Side-chain substitutions in a minibinder against an HTH luxR-type domain-containing protein

The target is an HTH luxR-type domain-containing protein from Calotrichaceae.

Target sequence: MLDGLQDSILIFTEFGELIHANSNAYNIYRKVAQNRDSAKTLLNFVHTLCKSLIEYSLYEDKLVVSDEIALNSSEVFRVRVRWLNMDKYDFRYLLVTIENRYESIKNVAIAEAKKFDLTQRETEIWCLYRAHSTYKQISEQLYISLNTVKKHMKNIHAKRQGTCGCM

Starting design: MSEEEKELKEFAEELRELRAEILTSKNPDAVFDRVLERAKKSDDPRAIKLFFGAGMLVAIIEEQQ

Predicted starting complex, target first:
């Protein structure tokens, strides 16, 4: 059952004080707190998006700021920040949702690799690329040269264009 | 006072003390590290609030520097 994939919800005051975290936030905590640098990177990213929302709200109501961050090859998060207005209260709160995107991105990339008839090595590279890895990060993780990654990516794109026929 | 109210009061005081320590610390990273180590020892939902609350505050302070 997929109900356990509900987003993590955090509510902050506009001054950064946490006032609520739902139980699903525990799942992100468990994955991320194992690596101190990942924990700090995620929290800095959340702060950056909250700051962007506050700055852009000078010009537009009902804005949602959303972006993805890859902390490593298996932890890709979609973070969304929006204002939470409570009609009974004068205060505005920041509603932060965090979704772990890795398994969804990986499953889509594997299906694409099968559709394009990619080799096993091309599939490994495609999965990392679709999960927001740079060519340099791919080369380091797979222990191959940057030129080799570039060559494989050319072959992948050629197979992708040949399969689609519309590009 | 019930045991639940006593535990909630003690937790709230601990959180307030941690926030004050982070705000005045010359090394907020060290305070955050203590929060992480405490949280790793516990599955308590309050540890989640310490992680996200302390972490956001540290991120705000480090940006201002």
């Amino acid at each position: 059952m997929l109900d356990g994939l509900q987003d993590s919800i955090l509510i902050f005051t506009e001054f950064g004080e946490l006032i609520h975290a739902n139980s699903n936030a525990y799942n992100i905590y468990r994955k991320v707190a194992q690596n101190r640098d990942s924990a700090k990177t995620l929290l800095n990213f959340v702060h950056t998006l909250c700051k962007s929302l506050i700055e852009y709200s000078l010009y537009e109501d009902k804005l949602v700021v959303s972006d993805e961050i890859a902390l490593n090859s298996s932890e890709v998060f979609r973070v969304r920040v929006r204002w939470l207005n409570m009609d009974k209260y004068d205060f505005r709160y920041l509603l932060v949702t965090i979704e772990n995107r890795y398994e969804s991105i990986k499953n889509v990339a594997i299906a694409e690799a099968k559709k394009f008839d990619l080799t096993q090595r091309e599939t490994e590279i495609w999965c990392l690329y679709r999960a927001h890895s740079t060519y340099k990060q791919i080369s380091e993780q797979l222990y191959i040269s940057l030129n080799t990654v570039k060559k494989h990516m050319k072959n992948i794109h050629a197979k992708r264009q040949g399969t689609c026929g519309c590009m | 006072m019930s045991e639940e109210e006593k535990e909630l009061k003690e937790f709230a005081e601990e959180l307030r003390e941690l926030r004050a320590e982070i705000l005045t610390s010359k090394n907020p990273d060290a305070v955050f590290d203590r929060v992480l180590e405490r949280a790793k020892k516990s599955d308590d939902p309050r540890a989640i609030k310490l992680f996200f609350g302390a972490g956001m505050l540290v991120a705000i302070i480090e940006e201002q520097q």

Nothing here rests on a binding measurement: structures and outcomes alike are predictions.

The first variant carries Ala59Asn, in the binder's third helix, where alanine lies against the target's Asn44 and His47. It underperforms the starting design in silico, and no reliable bound arrangement emerges. A larger, polar side chain may be hard to accommodate where the helix runs so close to the target.

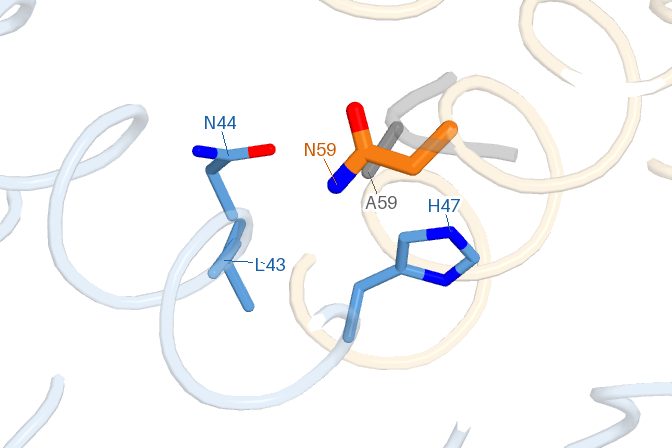
Ala59Asn near the target's Leu43, Asn44 and His47, with the old side chain in gray, the new one in orange and target residues in blue. The close-ups each come from a single predicted structure, whose polar contacts are dashed; the description keeps to bonds found in a majority of the models.

Phe51Trp, in the same helix, replaces a ring that rests on the target's Tyr29, Ala39 and Leu43. This variant comes out far behind in the prediction, with its placement on the target uncertain. Tryptophan keeps the aromatic character, but its fused rings are probably too broad for the space.

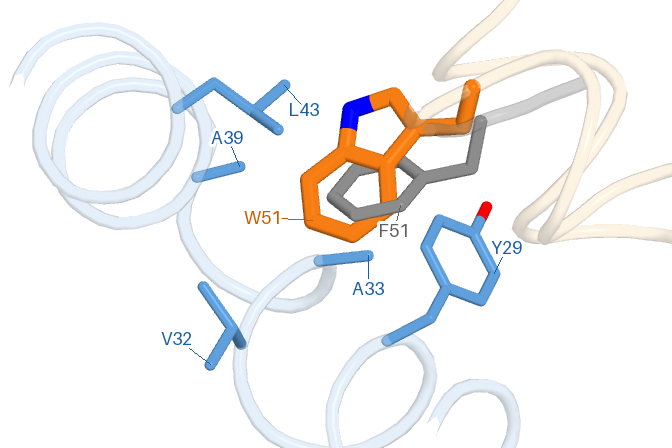
Phe51Trp among the target's Tyr29, Val32, Ala33, Ala39 and Leu43.

Near the binder's C-terminus, Glu63Arg replaces a glutamate that hydrogen-bonds to the target's His47 and forms a salt bridge with its Lys51. The substitution is predicted to weaken binding greatly, and the complex cannot be modelled with confidence. Reversing the charge likely turns attraction to the lysine into repulsion.

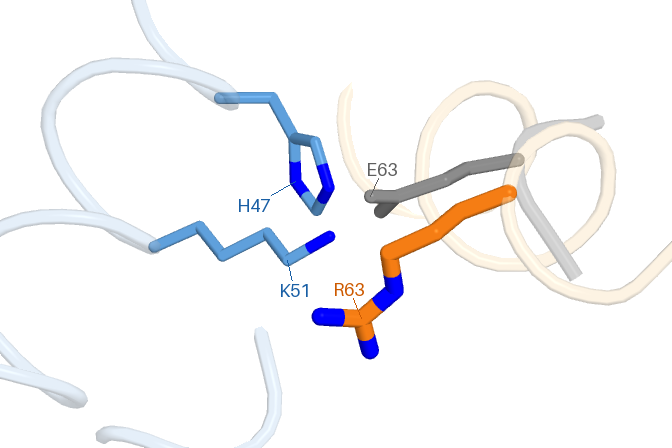
Glu63Arg beside the target's His47 and Lys51.

Arg19Met/Ala39Leu alters the first and second helices. Arg19 only grazes the target's Glu17, while Ala39 lies against the target's Tyr29 and hydrogen-bonds to it through the binder's backbone. The pair underperforms in silico and yields no dependable binding geometry. Leucine may crowd the tyrosine, or the positive charge near Glu17 may be missed; the two effects cannot be separated.

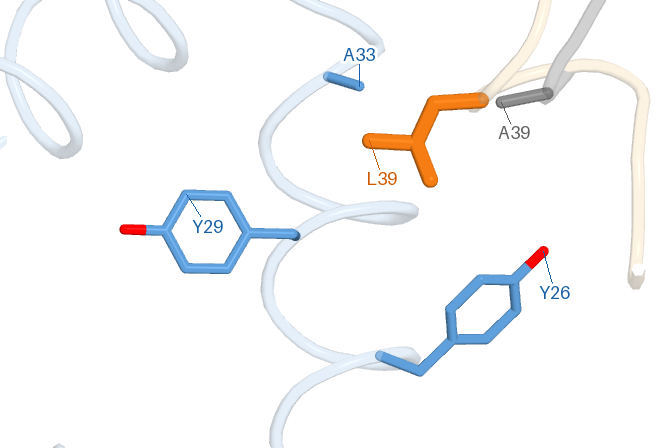
Ala39Leu with the target's Tyr26, Tyr29 and Ala33.

Asp44Thr/Lys49Arg changes a loop aspartate with no consistent target contact and a third-helix lysine that leans on the target's Leu18. The variant comes out ahead in the prediction and becomes the best design so far. Thr44 now meets the target's Tyr26, while Arg49 only brushes Leu18. Elsewhere, the binder's Phe32 gains contact with the target's Arg36 and Ala39, and its Ala47 with Tyr29, although the hydrogen bond from the binder's Asp43 to Tyr26 and some third-helix packing disappear. Threonine's methyl group may suit an aromatic neighbor better than a carboxylate does, but neither substitution can be credited alone. Both are carried forward.

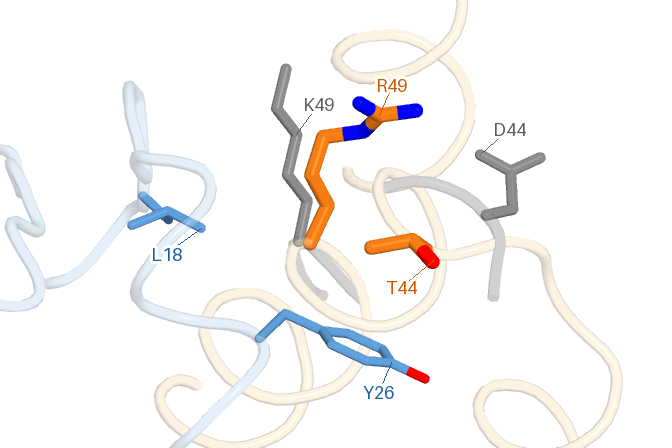
Lys49Arg and Asp44Thr with the target's Leu18 and Tyr26.

Phe52Trp/Ile60Phe enlarges two third-helix residues. Phe52 sits among the target's Leu10, Ala25, Ile28 and Leu43, and Ile60 lies on its Gly16 and His47. Predicted binding is much weaker than for the best design so far, and no convincing complex forms. Tryptophan may overfill the nonpolar site around position 52, though this variant cannot exclude a cost at position 60.

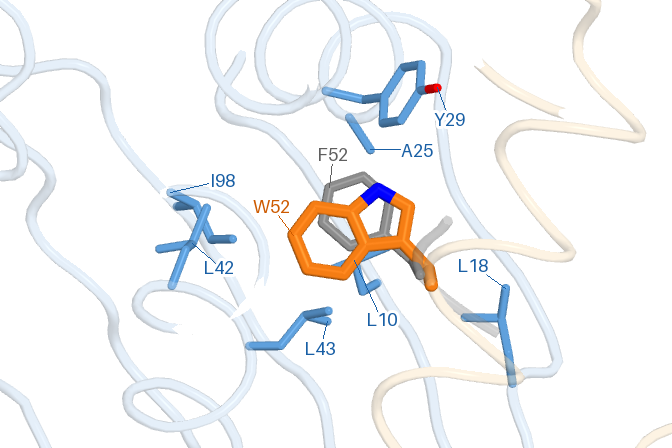
Phe52Trp with the target's Leu10, Leu18, Ala25, Tyr29, Leu42, Leu43 and Ile98.

In Gly53Met/Glu63Leu, a third-helix glycine at the fringe of the target's Leu18 is replaced along with the glutamate that engages the target's His47 and Lys51. The variant underperforms by a wide margin in silico, leaving its binding mode unresolved. Leucine can form neither the hydrogen bond nor the salt bridge, which fits the result with arginine at this position, but the added bulk of methionine could also contribute.

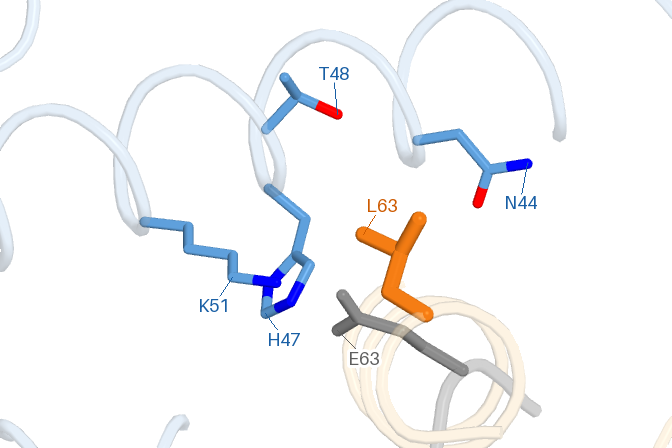
Glu63Leu near the target's Asn44, His47, Thr48 and Lys51.

Phe52Ile/Ile60Phe exchanges the residue types at two binder positions, where Phe52 contacts the target's Leu10, Ala25, Ile28 and Leu43, and Ile60 its Gly16 and His47. The exchange is predicted to strengthen binding, and both substitutions enter the best design so far. Ile52 keeps Leu10 but otherwise meets different target residues: Phe12, Leu18 and Tyr29. Phe60 retains the old partners and extends to Phe15 and Ile54. The binder's Leu15 also reaches Leu18, and its Leu36 and Lys40 reach Ala33, while its Asp29 loses a salt bridge to Arg36 and its Phe32 loses the recently gained contacts. A smaller residue at 52 may let the helix settle differently while the ring at 60 covers more nonpolar surface. Since Phe60 is tolerated here, tryptophan becomes the likelier cause of the Phe52Trp/Ile60Phe result.

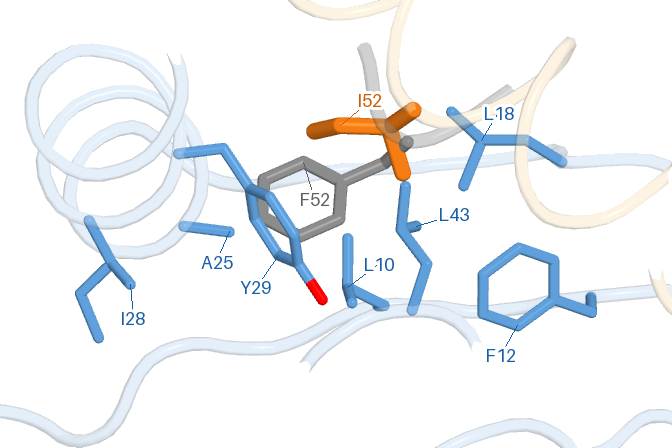
Phe52Ile with the target's Leu10, Phe12, Leu18, Ala25, Ile28, Tyr29 and Leu43.

Arg49Trp/Gly55Phe places two aromatic residues on the third helix. In the best design so far, Arg49 lies against the target's Ala21 and hydrogen-bonds to its backbone, and Gly55 makes only glancing contact with the target's Leu43. The prediction puts this variant far behind, without a trustworthy docked structure. Tryptophan may be unable to reproduce the long, flexible arginine's hydrogen bond, and phenylalanine may not fit where there was no side chain.

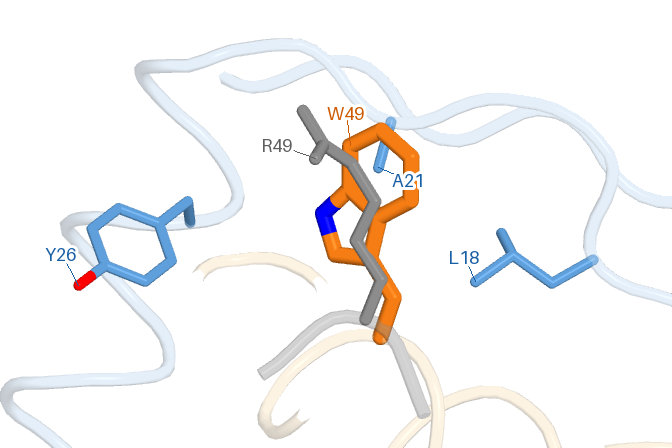
Arg49Trp near the target's Leu18, Ala21 and Tyr26.

Ile52Phe restores the binder's original residue, with Phe60 still present, in place of an isoleucine touching the target's Leu10, Phe12, Leu18 and Tyr29. The reversion greatly underperforms in silico. The ring returns to its former site among Leu10, Ala25, Ile28 and Leu43, and the earlier contacts of the binder's Asp29 and Phe32 reappear. Meanwhile, the binder's Leu36 and Lys40 leave the target's Ala33, and its Asp43 stops packing against Arg30. This single substitution isolates the advantage of isoleucine in this background, and suggests that position 52 influences how the second helix sits as well.

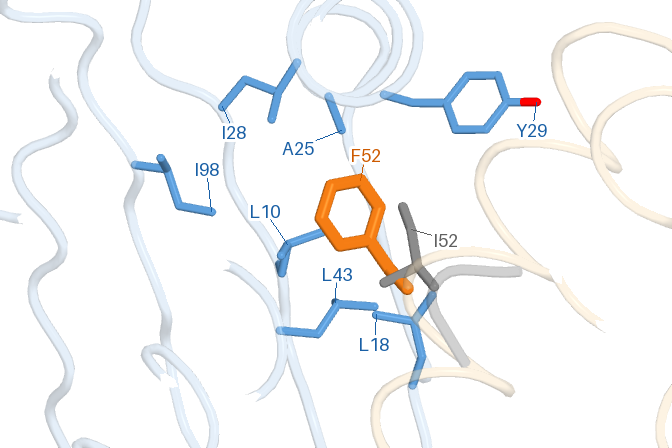
Ile52Phe with the target's Leu10, Leu18, Ala25, Ile28, Tyr29, Leu43 and Ile98.

Phe51Tyr adds a hydroxyl to the binder ring that now contacts the target's Tyr29, Ala33, Ala39 and Leu43. It outperforms the best design so far in silico and takes its place. Tyr51 keeps all of those neighbors and adds a hydrogen bond to the backbone of Tyr29, while the binder's Asp33 loses its packing against the target's Arg36. The new bond probably explains the gain: unlike tryptophan, tyrosine keeps the width of the original ring, and it offers a polar tip to the backbone.

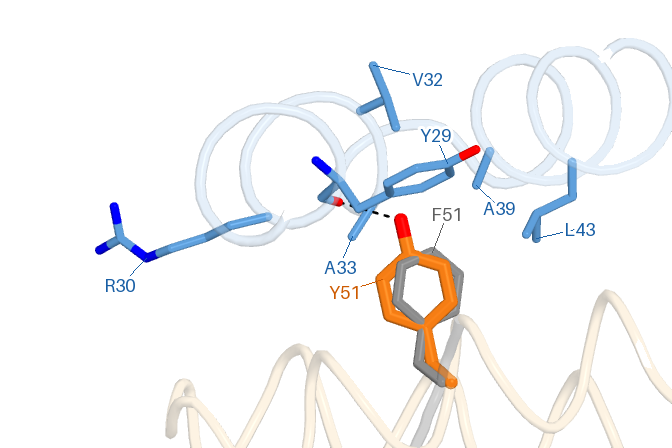
Phe51Tyr among the target's Tyr29, Arg30, Val32, Ala33, Ala39 and Leu43.

Pro45Ala/Ala59Pro removes a proline from the start of the third helix, where it rests on the target's Tyr26, and introduces one in place of the alanine against the target's His47. A large loss of binding is predicted, with no well-defined complex. Proline suits the first turn of a helix but interrupts backbone hydrogen bonding further along, so Pro59 is a plausible cause. Lost packing on Tyr26 may add to it.

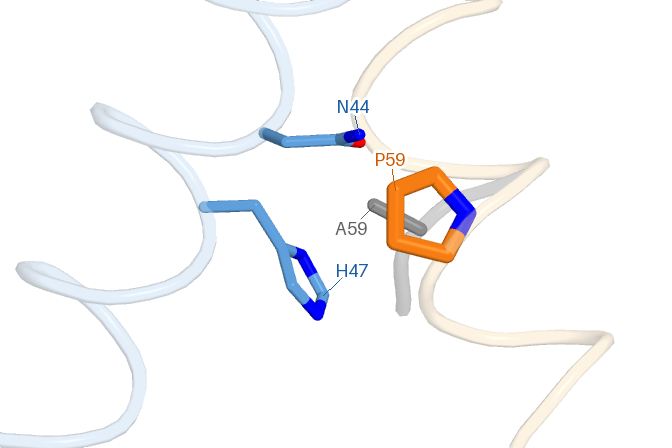
Ala59Pro beside the target's Asn44 and His47.

Ile48Thr/Leu57Ala shrinks two third-helix side chains. Ile48 contacts the target's Tyr26, Tyr29 and Arg30, and Leu57 its Glu17. This variant comes out behind in the prediction. Thr48 holds on to the tyrosines but no longer reaches Arg30, and Ala57 has no lasting target contact, although the binder's Arg49 picks up Tyr26. Reduced nonpolar coverage at either position, or both, is the likely cost.

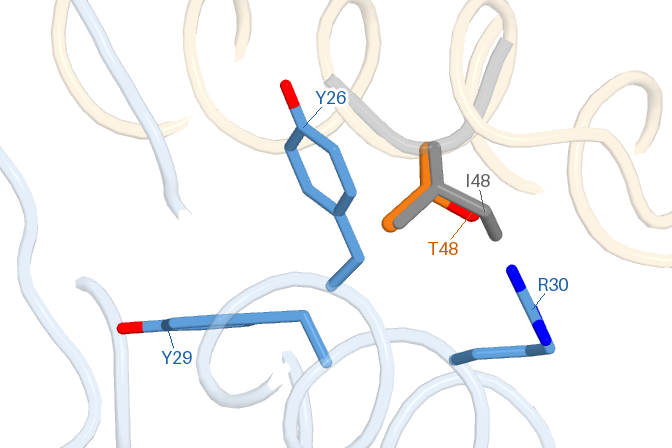
Ile48Thr with the target's Tyr26, Tyr29 and Arg30.

Gly55Leu/Leu57Tyr enlarges the binder glycine that skims the target's Leu43 and the leucine that lies on its Glu17. In silico, the pair underperforms heavily, and the binder's position is left in doubt. Together with Arg49Trp/Gly55Phe, this suggests that position 55 has little room for a side chain, although in both cases the accompanying substitution could be responsible.

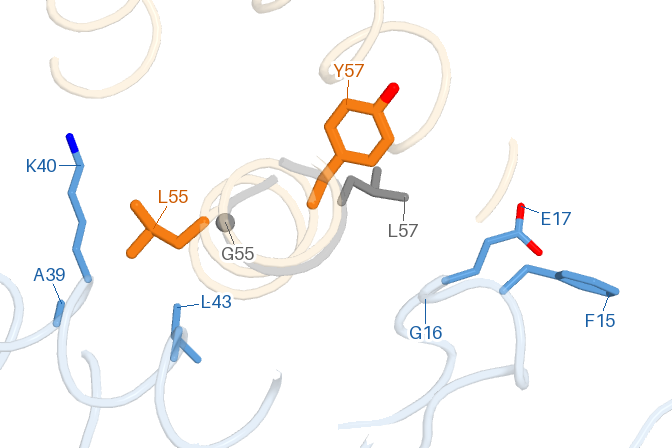
Gly55Leu and Leu57Tyr with the target's Phe15, Gly16, Glu17, Ala39, Lys40 and Leu43.

Leu15Ile changes the branching of a first-helix residue that touches the target's Leu18. Predicted binding is essentially unchanged, and leucine is retained. Ile15 contacts the neighboring Glu17 instead, so this position appears to accept either shape, with one contact standing in for the other.

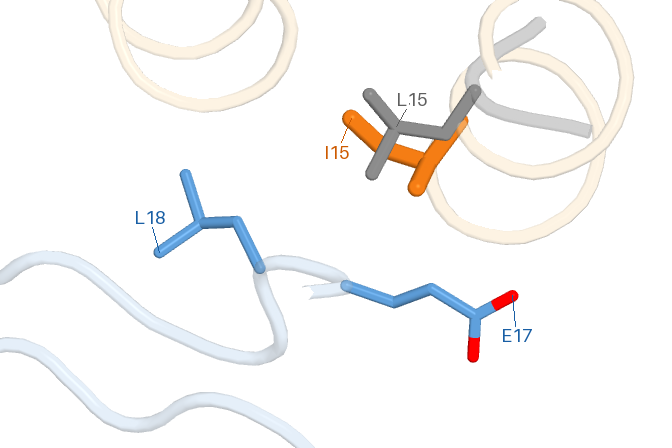
Leu15Ile near the target's Glu17 and Leu18.

Tyr51Glu/Met56Leu alters two central residues of the third helix. Tyr51 hydrogen-bonds to the backbone of the target's Tyr29 and packs against that residue, Ala33, Ala39 and Leu43, while Met56 lies among the target's Phe12, Leu43, Val46 and His47. The variant falls far behind in the prediction and gives no credible bound structure. Glutamate would trade the ring for a charge in largely nonpolar surroundings, and branched leucine may fit less well than flexible methionine. Their separate effects are unknown.

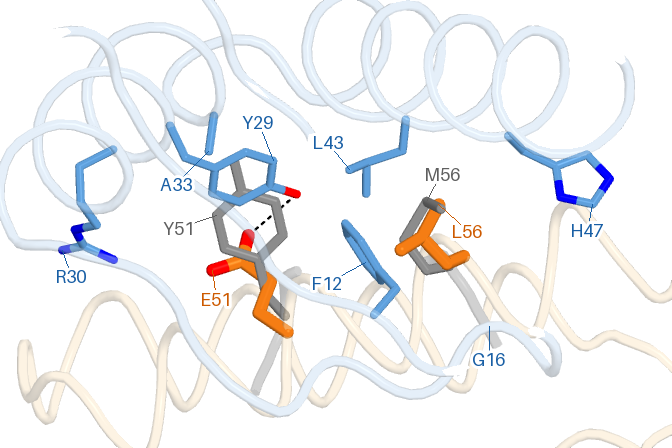
Met56Leu and Tyr51Glu with the target's Phe12, Gly16, Tyr29, Arg30, Ala33, Leu43 and His47.

The best design overall carries Asp44Thr/Lys49Arg/Phe51Tyr/Phe52Ile/Ile60Phe. It comes out far ahead of the starting design in the prediction, and its interface is modelled with confidence.

Final design: MSEEEKELKEFAEELRELRAEILTSKNPDAVFDRVLERAKKSDTPRAIRLYIGAGMLVAFIEEQQ

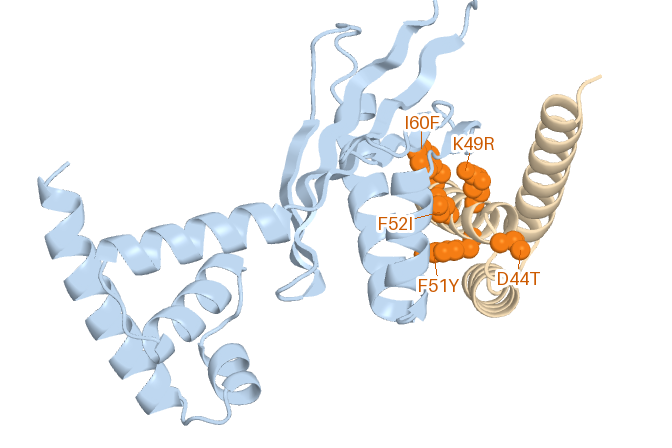
The whole final complex, with the target in pale blue, the binder in pale orange and the side chains that differ from the start as orange spheres.

Against this target, the predictions favor a binder whose third helix presents closely fitted, mostly nonpolar side chains. The clearest preferences are tyrosine at binder position 51, which combines ring packing with a hydrogen bond to the backbone of the target's Tyr29, and isoleucine at 52, against the target's Leu10, Leu18 and Tyr29. Around them, the binder's Ile48 covers Tyr26, Tyr29 and Arg30, its Met56 lies among Phe12, Leu43, Val46 and His47, and its Phe60 spans Phe15, Gly16 and His47. These residues, like Thr44 and Arg49, are never varied alone, so their individual worth is less certain.

Complementary charges surround this core. The predictions favor glutamate at binder position 63, facing the target's His47 and Lys51. In the final model, the binder's Asp29, Asp33 and Asp43 also pair with the target's Lys40, Arg36 and Arg30, respectively, and the binder's Arg19 with Glu17. The predictions disfavor tryptophan at binder position 51, aromatic bulk at 52, a positive charge at 63, and asparagine in place of the small Ala59. On the weaker evidence of paired substitutions, they also argue against large side chains at 55, proline at 59, a charge at 51, and trimming the nonpolar residues at 48 and 57.